Designing a minibinder against protein translation factor SUI1 homolog

The target is a protein translation factor SUI1 homolog, a member of a family of small proteins involved in translation initiation. Its binding site spans strands, loops and a helix, and combines positively charged side chains with an exposed aromatic ring and a stretch of small residues.

Target sequence: MADICTICGLPRDICTCGAMSKEEQKIIIYTQIGRFKKKITIISGLDPKQVDLRDLQKTLKMRLACGGTVKKDEIWLQGEHKEKVRHILVEEGFKKESIEVR

The starting design is a helical minibinder of 78 residues: SNEEEIKDAVNVITGDAMPIIKENEEAEKELKRLLRKLVAANGGDLDKVYAKGSKAVKENPDDPKALMAAIRKLIEES

Structure prediction before any mutation:
């Protein structure tokens, strides 16, 4: 069965989305404490010219069943999801080497 | 309280409710509308609204209609 990249629509064995991400953006995943002392997971370093942030945010919210929003080219998700977010991003075609979990 | 703080508080409570309302955009919109009414009914006290909304979410974990009814009751009691 063909694995298809959800970002560019190509089969994953010929997809270059991860190679560009490694060279042009460094994605940082971290948590902080937000309003009402709730933990928030933040995805920073995304390039909106290469990534549809609204679609990625919808995918993350659905997969994690959590609240979230896009704030100034970052994706903010309610809860502690650093490792799950890294896994989902790799499935979405981002290179593991371009992702730093802090 | 200013509008950005209200929006943030409403979004937090709505996010807590996502497992209940899931991908139902109409339910999400209605919940946000009700939560804004709850903010007004509590004089803009966002900590009080969060406490009440969070409790309603926890008490109605499987039923979007029950959640909405609980929020409506909170508005009337305020």

At the start, binder Ala9, Val12 and Tyr50 gather around target Phe36, while binder Asp16 pairs with target Lys38. Farther along, binder Met18 rests on target Cys66 and binder Glu23 on target Met62. All structures and binding outcomes here are computed predictions about the interface, untested by experiment. Each variant makes substitutions in the best binder so far, called the current lead.

The first variant has asparagine in place of Asp8, a first-helix residue that grazes target Arg35 and Lys71. Predicted binding is reduced, and the starting design remains the current lead. The variant has no reliable placement on the target, but removing a negative charge near these basic residues plausibly costs some attraction.

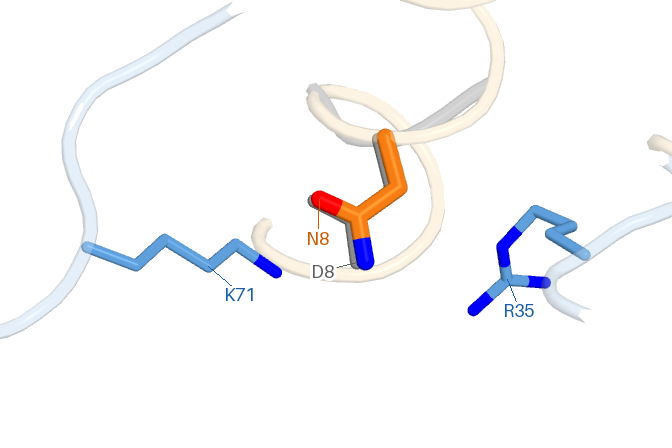
Asparagine in place of Asp8 near target Arg35 and Lys71, with the old side chain gray, the new one orange and target residues blue. Throughout, dashed lines are the polar contacts of just the one model drawn; the description keeps to bonds found in a majority of the models.

Next come valine in place of Ala9, which lies against target Phe36, and alanine in place of Leu46, a third-helix residue that brushes target Arg35 and Phe36. Computed binding goes down, and the bound arrangement is uncertain. Either a branched side chain beside the ring or lost bulk in the third helix could be responsible.

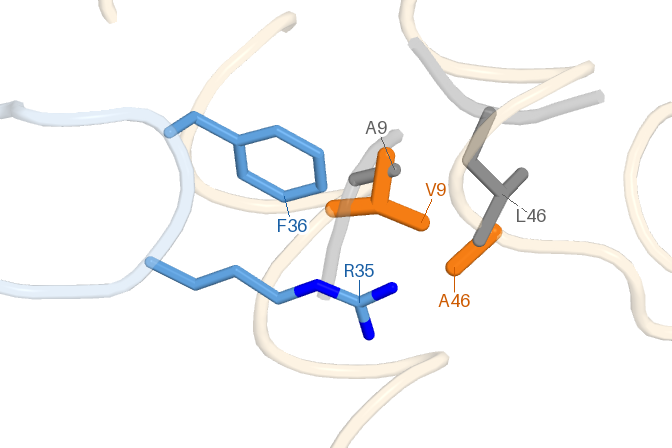
Valine in place of Ala9 and alanine in place of Leu46, with target Arg35 and Phe36.

Another variant puts glutamate in place of Ala9, tyrosine in place of Val12, and leucine in place of both Asp16 and Met18. The original residues form the first helix's contacts with target Phe36, Lys38, Gln78 and Cys66. Predicted affinity falls sharply, and no dependable complex emerges. Crowding around the ring and loss of the Asp16 salt bridge are possible causes that cannot be separated.

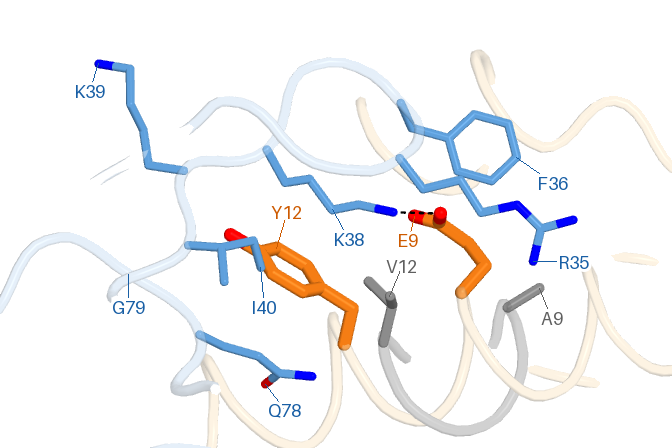
Tyrosine in place of Val12 and glutamate in place of Ala9, near target Phe36, Lys38 and Gln78.

Glutamate now goes in place of both Val12 and Asp16, with isoleucine in place of Met18 and valine in place of Leu46. The old side chains chiefly meet target Phe36, Lys38, Gln78 and Cys66. The combination is computed to be unfavorable. Its contacts are unresolved, although a charge at position 12 may suit the aromatic ring less well than valine does.

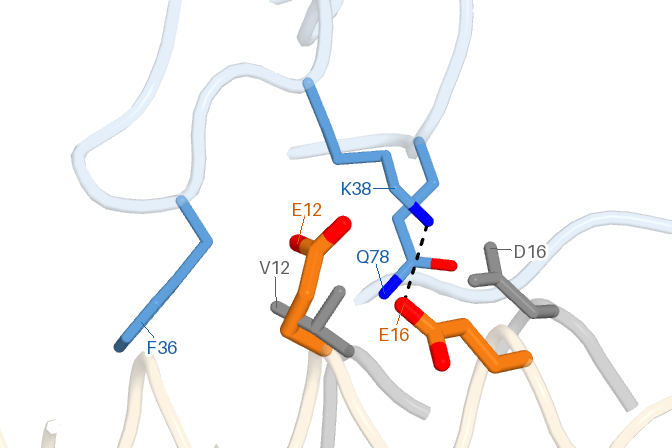
Glutamate in place of Val12 and Asp16, with target Phe36, Lys38 and Gln78.

The following variant has isoleucine in place of Asp8 and Tyr50, aspartate in place of Asn11, and leucine in place of Glu23. Asp8 and Asn11 make only glancing contacts, Glu23 touches target Met62, and Tyr50 both leans on target Phe36 and hydrogen-bonds to target Lys38. Predicted binding is greatly reduced, with no settled pose. Losing the tyrosine's ring and hydroxyl is one of several possible reasons.

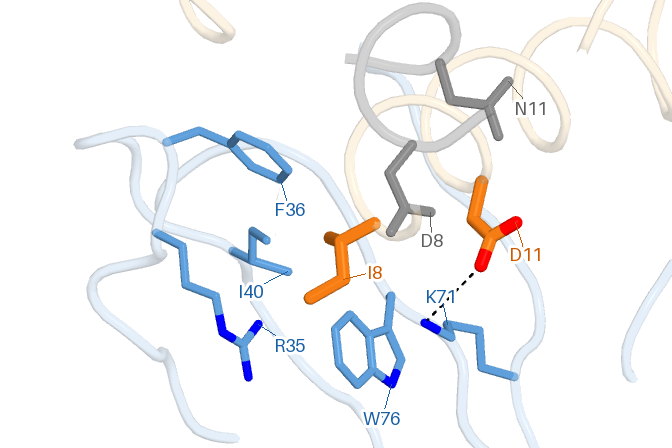
Isoleucine in place of Asp8 and aspartate in place of Asn11, near target Arg35, Lys71 and Trp76.

A single substitution puts alanine in place of Gly15, where the first helix skims target Cys66, Gly67 and Gln78. Computed binding goes down steeply, so the starting design is still the current lead. No trustworthy pose is available to explain why an added methyl group costs so much in this particular sequence.

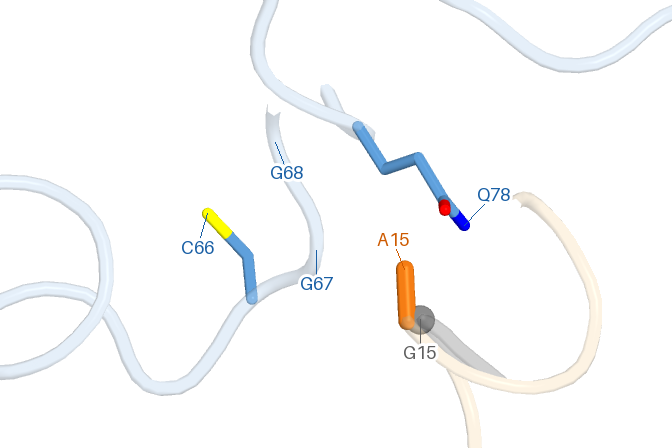
Alanine in place of Gly15, beside target Cys66, Gly67 and Gln78.

On the same helix, phenylalanine goes in place of Met18, whose partner is target Cys66. Predicted binding is improved, and this variant becomes the current lead. The ring contacts target Lys61, Met62, Ala65, Cys66 and Gly67, and binder Gly15 gains a hydrogen bond between its backbone and that of target Gly67. A broad, rigid side chain probably fills the space between the target's helix and loop better than flexible methionine, helping to seat the neighboring backbone.

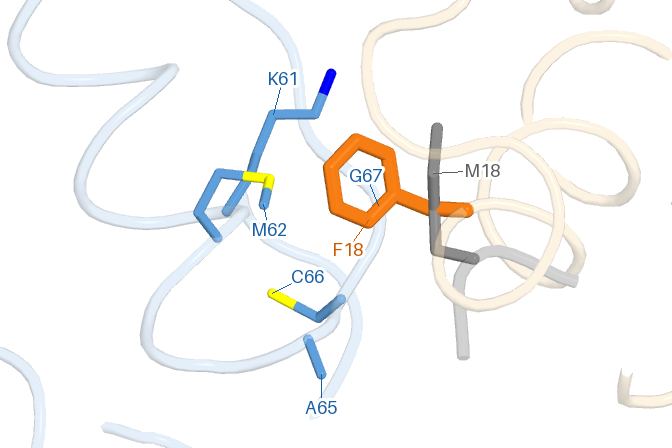
Phenylalanine in place of Met18, among target Lys61, Met62, Ala65, Cys66 and Gly67.

With Phe18 retained, asparagine goes in place of Glu5 and Asp8, glutamate in place of Lys22, and leucine in place of Glu23. Glu5 and Asp8 lightly touch target Arg35; in the loop, Lys22 has no regular partner and Glu23 meets target Met62. Predicted affinity falls markedly, and the binder's position is uncertain. Removing both acids near the arginine may contribute, consistent with the earlier result for Asn8 alone.

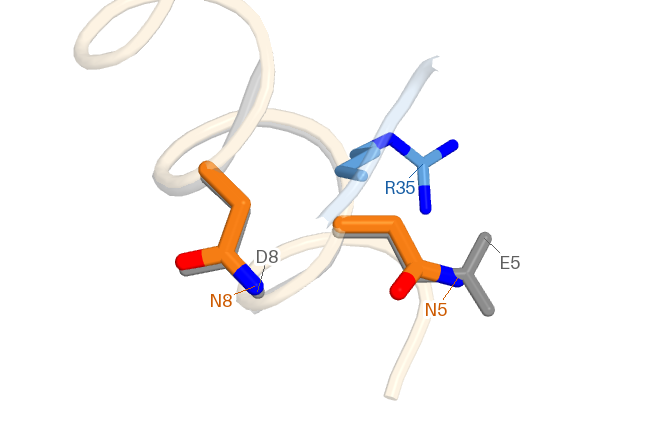
Asparagine in place of Asp8 and Glu5, near target Arg35.

The next variant has asparagine in place of Gly15, which hydrogen-bonds to target Gly67, and glutamate in place of Tyr50, the partner of target Phe36 and Lys38. This pair is computed to be strongly unfavorable and yields no reliable complex. Asparagine may be too large for the close backbone approach, and glutamate cannot reproduce aromatic packing.

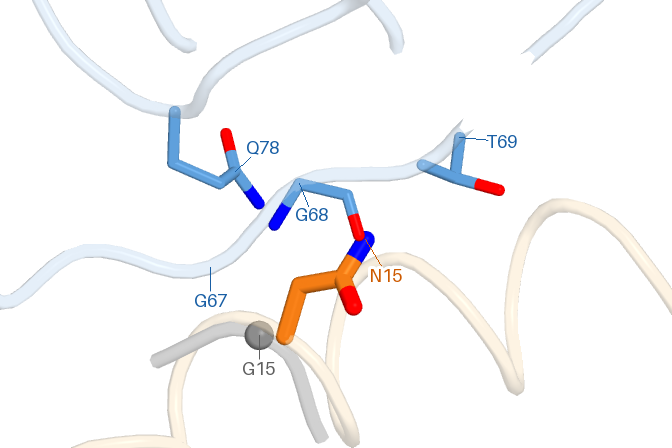
Asparagine in place of Gly15, with target Gly67, Gly68, Thr69 and Gln78.

Aspartate in place of Ala9 is then combined with leucine in place of Pro19. The alanine sits against target Phe36, and the proline just reaches target Ala65. Computed binding drops a long way, leaving the new contacts unknown. A charge beside the ring could be costly, as could a change in backbone shape next to Phe18.

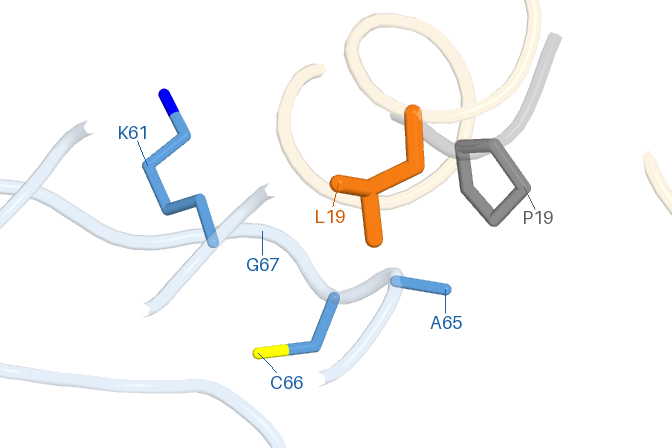
Leucine in place of Pro19, near target Lys61, Ala65 and Cys66.

Another variant carries tryptophan in place of Glu5, histidine in place of Asn11, leucine in place of Phe18 and tyrosine in place of Glu25. Glu5 and Asn11 graze target Arg35 and Gln78 respectively, Phe18 occupies the patch around target Met62 and Cys66, and Glu25 has no persistent contact. Predicted binding is much reduced, without a credible pose. Loss of Phe18 is a reasonable suspect, though its effect is not isolated here.

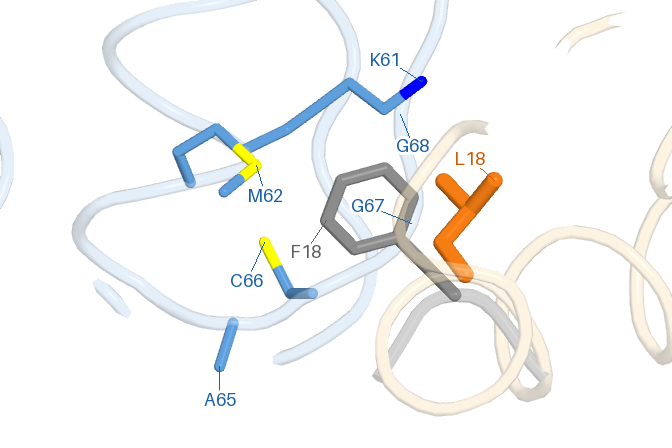
Leucine in place of Phe18, with target Lys61, Met62, Ala65 and Cys66.

Lysine in place of Glu5, glutamine in place of Ala9 and phenylalanine in place of Tyr50 together alter the surface facing target Arg35, Phe36 and Lys38. Predicted affinity falls steeply, and the complex is poorly defined. The lysine may repel the arginine, glutamine may crowd the ring, and phenylalanine lacks the hydroxyl for a hydrogen bond.

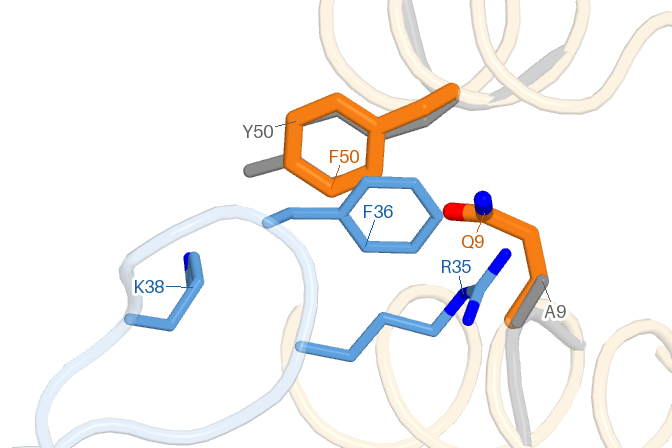
Phenylalanine in place of Tyr50 and glutamine in place of Ala9, near target Arg35, Phe36 and Lys38.

Now aspartate goes in place of Glu5 and Asn11, and alanine in place of Gly15 and Glu23. Glu5 and Asn11 brush target Arg35 and Gln78, Gly15 hydrogen-bonds to target Gly67, and Glu23 rests on target Met62. Computed binding goes up, and all four substitutions enter the current lead.

Asp5 forms a salt bridge with target Arg35, Asp11 contacts target Thr69, Ala15 fits against target Gly67 and Gln78, and Ala23 stays on target Met62. Elsewhere, binder Asp8 settles against target Arg35, while binder Glu25 and Glu28 gain salt bridges to target Lys58 and Lys61. Better charge pairing may explain the gain, but no single substitution can be credited. Alanine at position 15 is strongly unfavorable alone in the starting design, so its effect appears to depend on its neighbors.

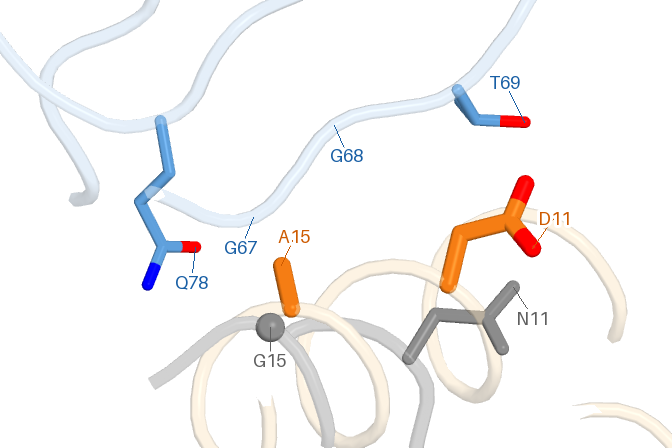
Alanine in place of Gly15 and aspartate in place of Asn11, with target Gly67, Thr69 and Gln78.

The next variant puts glutamine in place of both Ala15, which touches target Gly67 and Gln78, and Glu25, which pairs with target Arg54 and Lys58 from the second helix. Predicted binding is greatly reduced. Gln15 keeps only target Gly67, Gln25 has no lasting contact, and binder Ala23 and Glu28 lose their partners. Added bulk, lost charge or both may lift this side of the binder off the target's helix.

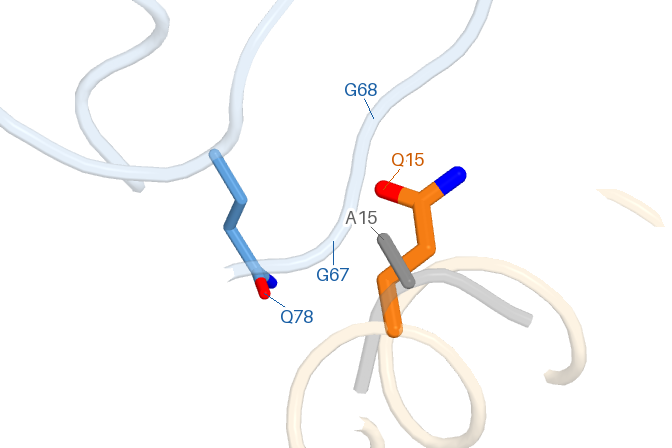
Glutamine in place of Ala15, beside target Gly67, Gly68 and Gln78.

Isoleucine in place of Val57, in the third helix, comes with lysine in place of Asp62, in a loop. Neither original residue consistently touches the target. Predicted affinity rises, and both are carried forward. The new side chains also lack steady target contacts, so the interface does not explain the gain; an effect on the binder's own fold is possible.

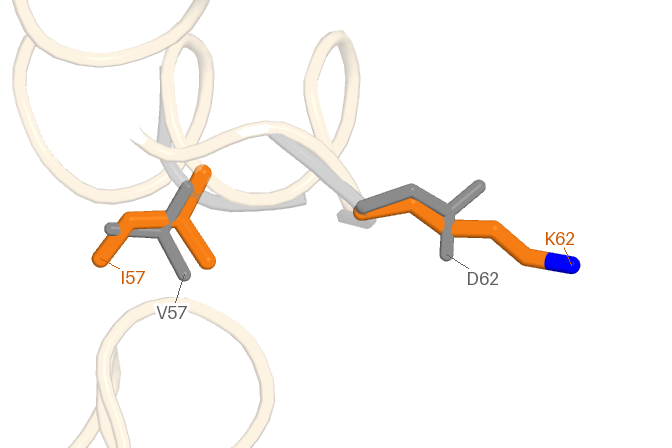
Isoleucine in place of Val57 and lysine in place of Asp62, with no target residue near enough to show.

Tyrosine then goes in place of Glu25, the salt-bridge partner of target Arg54 and Lys58, and lysine in place of Leu46, at the fringe of target Arg35 and Phe36. The pair is computed to be highly unfavorable. Tyr25 still lies against the arginine but forms no salt bridges, and Lys46 only grazes the ring. Lost charge pairing is a likely cause, although lysine could also disturb the third helix.

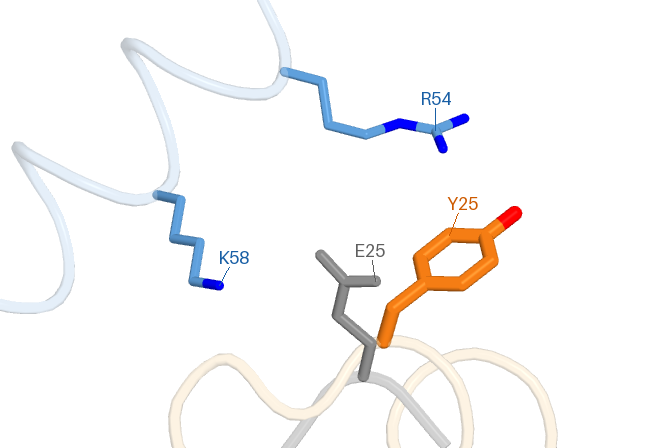
Tyrosine in place of Glu25, with target Arg54 and Lys58.

Another variant has threonine in place of Ala9, against target Phe36, and lysine in place of Glu26, a second-helix residue with no regular target partner. Predicted binding is essentially unchanged, and the current lead is kept. Thr9 preserves the contact with the ring, suggesting that a modest, uncharged side chain can fit here.

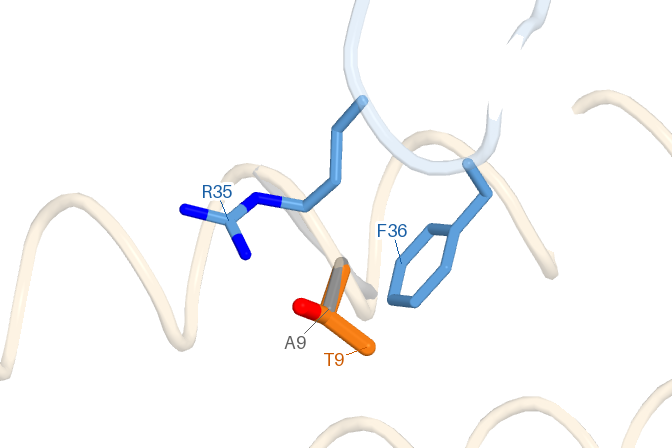
Threonine in place of Ala9, near target Arg35 and Phe36.

Threonine in place of Ala9 is also tried with glutamate in place of Lys7 and glycine in place of Asp63. Ala9 meets target Phe36, Lys7 skims target Thr69 and Val70, and the loop residue Asp63 has no stable contact. Computed binding goes up, and all three are retained. Thr9 stays on the ring, Glu7 and Gly63 make no steady contacts, and binder Asp11 gains a salt bridge to target Lys71. Since threonine brings no evident gain in the previous variant, the other substitutions may matter more, perhaps because Glu7 makes the surroundings more attractive to the target's lysine.

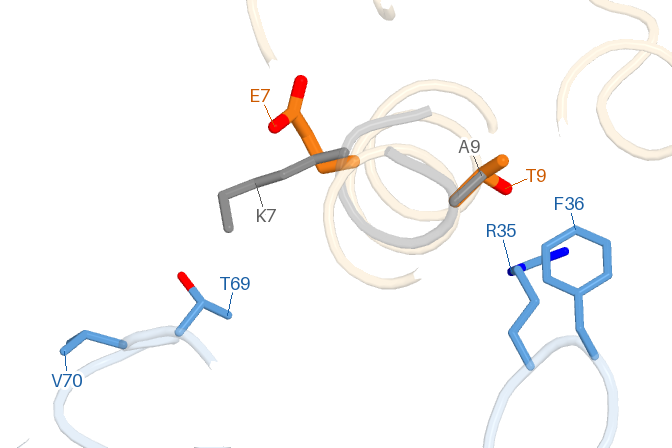
Threonine in place of Ala9 and glutamate in place of Lys7, with target Phe36, Thr69 and Val70.

This variant is the best overall, with a confidently modelled interface and predicted binding far above that of the starting design.

Final sequence: SNEEDIEDTVDVITADAFPIIKANEEAEKELKRLLRKLVAANGGDLDKVYAKGSKAIKENPKGPKALMAAIRKLIEES

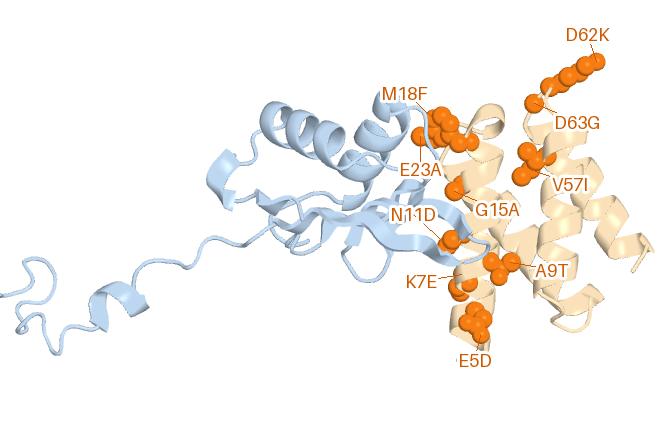
The final complex, with the target pale blue, the binder pale orange and side chains that differ from the start as orange spheres.

For this target, the predictions favor nonpolar packing bordered by acidic side chains. The clearest preference is for an aromatic ring at binder position 18, against target Lys61, Met62 and the loop from Ala65 to Gly67. Around target Phe36, the favored designs keep alanine or threonine at binder position 9, Val12, and Tyr50, which also hydrogen-bonds to target Lys38. Position 15 stays small, glycine or alanine according to context, and alanine suffices at position 23.

The acids match the target's basic residues. On the binder's first helix, Glu4 pairs with target Lys72, Asp5 with target Arg35, Asp8 and Asp11 with target Lys71, and Asp16 with target Lys38. On the second, Glu25 and Glu28 pair with target Arg54 and Lys61, while binder Lys32 hydrogen-bonds to target Thr69. The predictions argue against neutralizing Asp8. Less certainly, because the substitutions come in groups, they also argue against removing the charge of Glu25, replacing Phe18 or Tyr50, putting large or charged residues at positions 9 and 12, and going beyond alanine in size at position 15.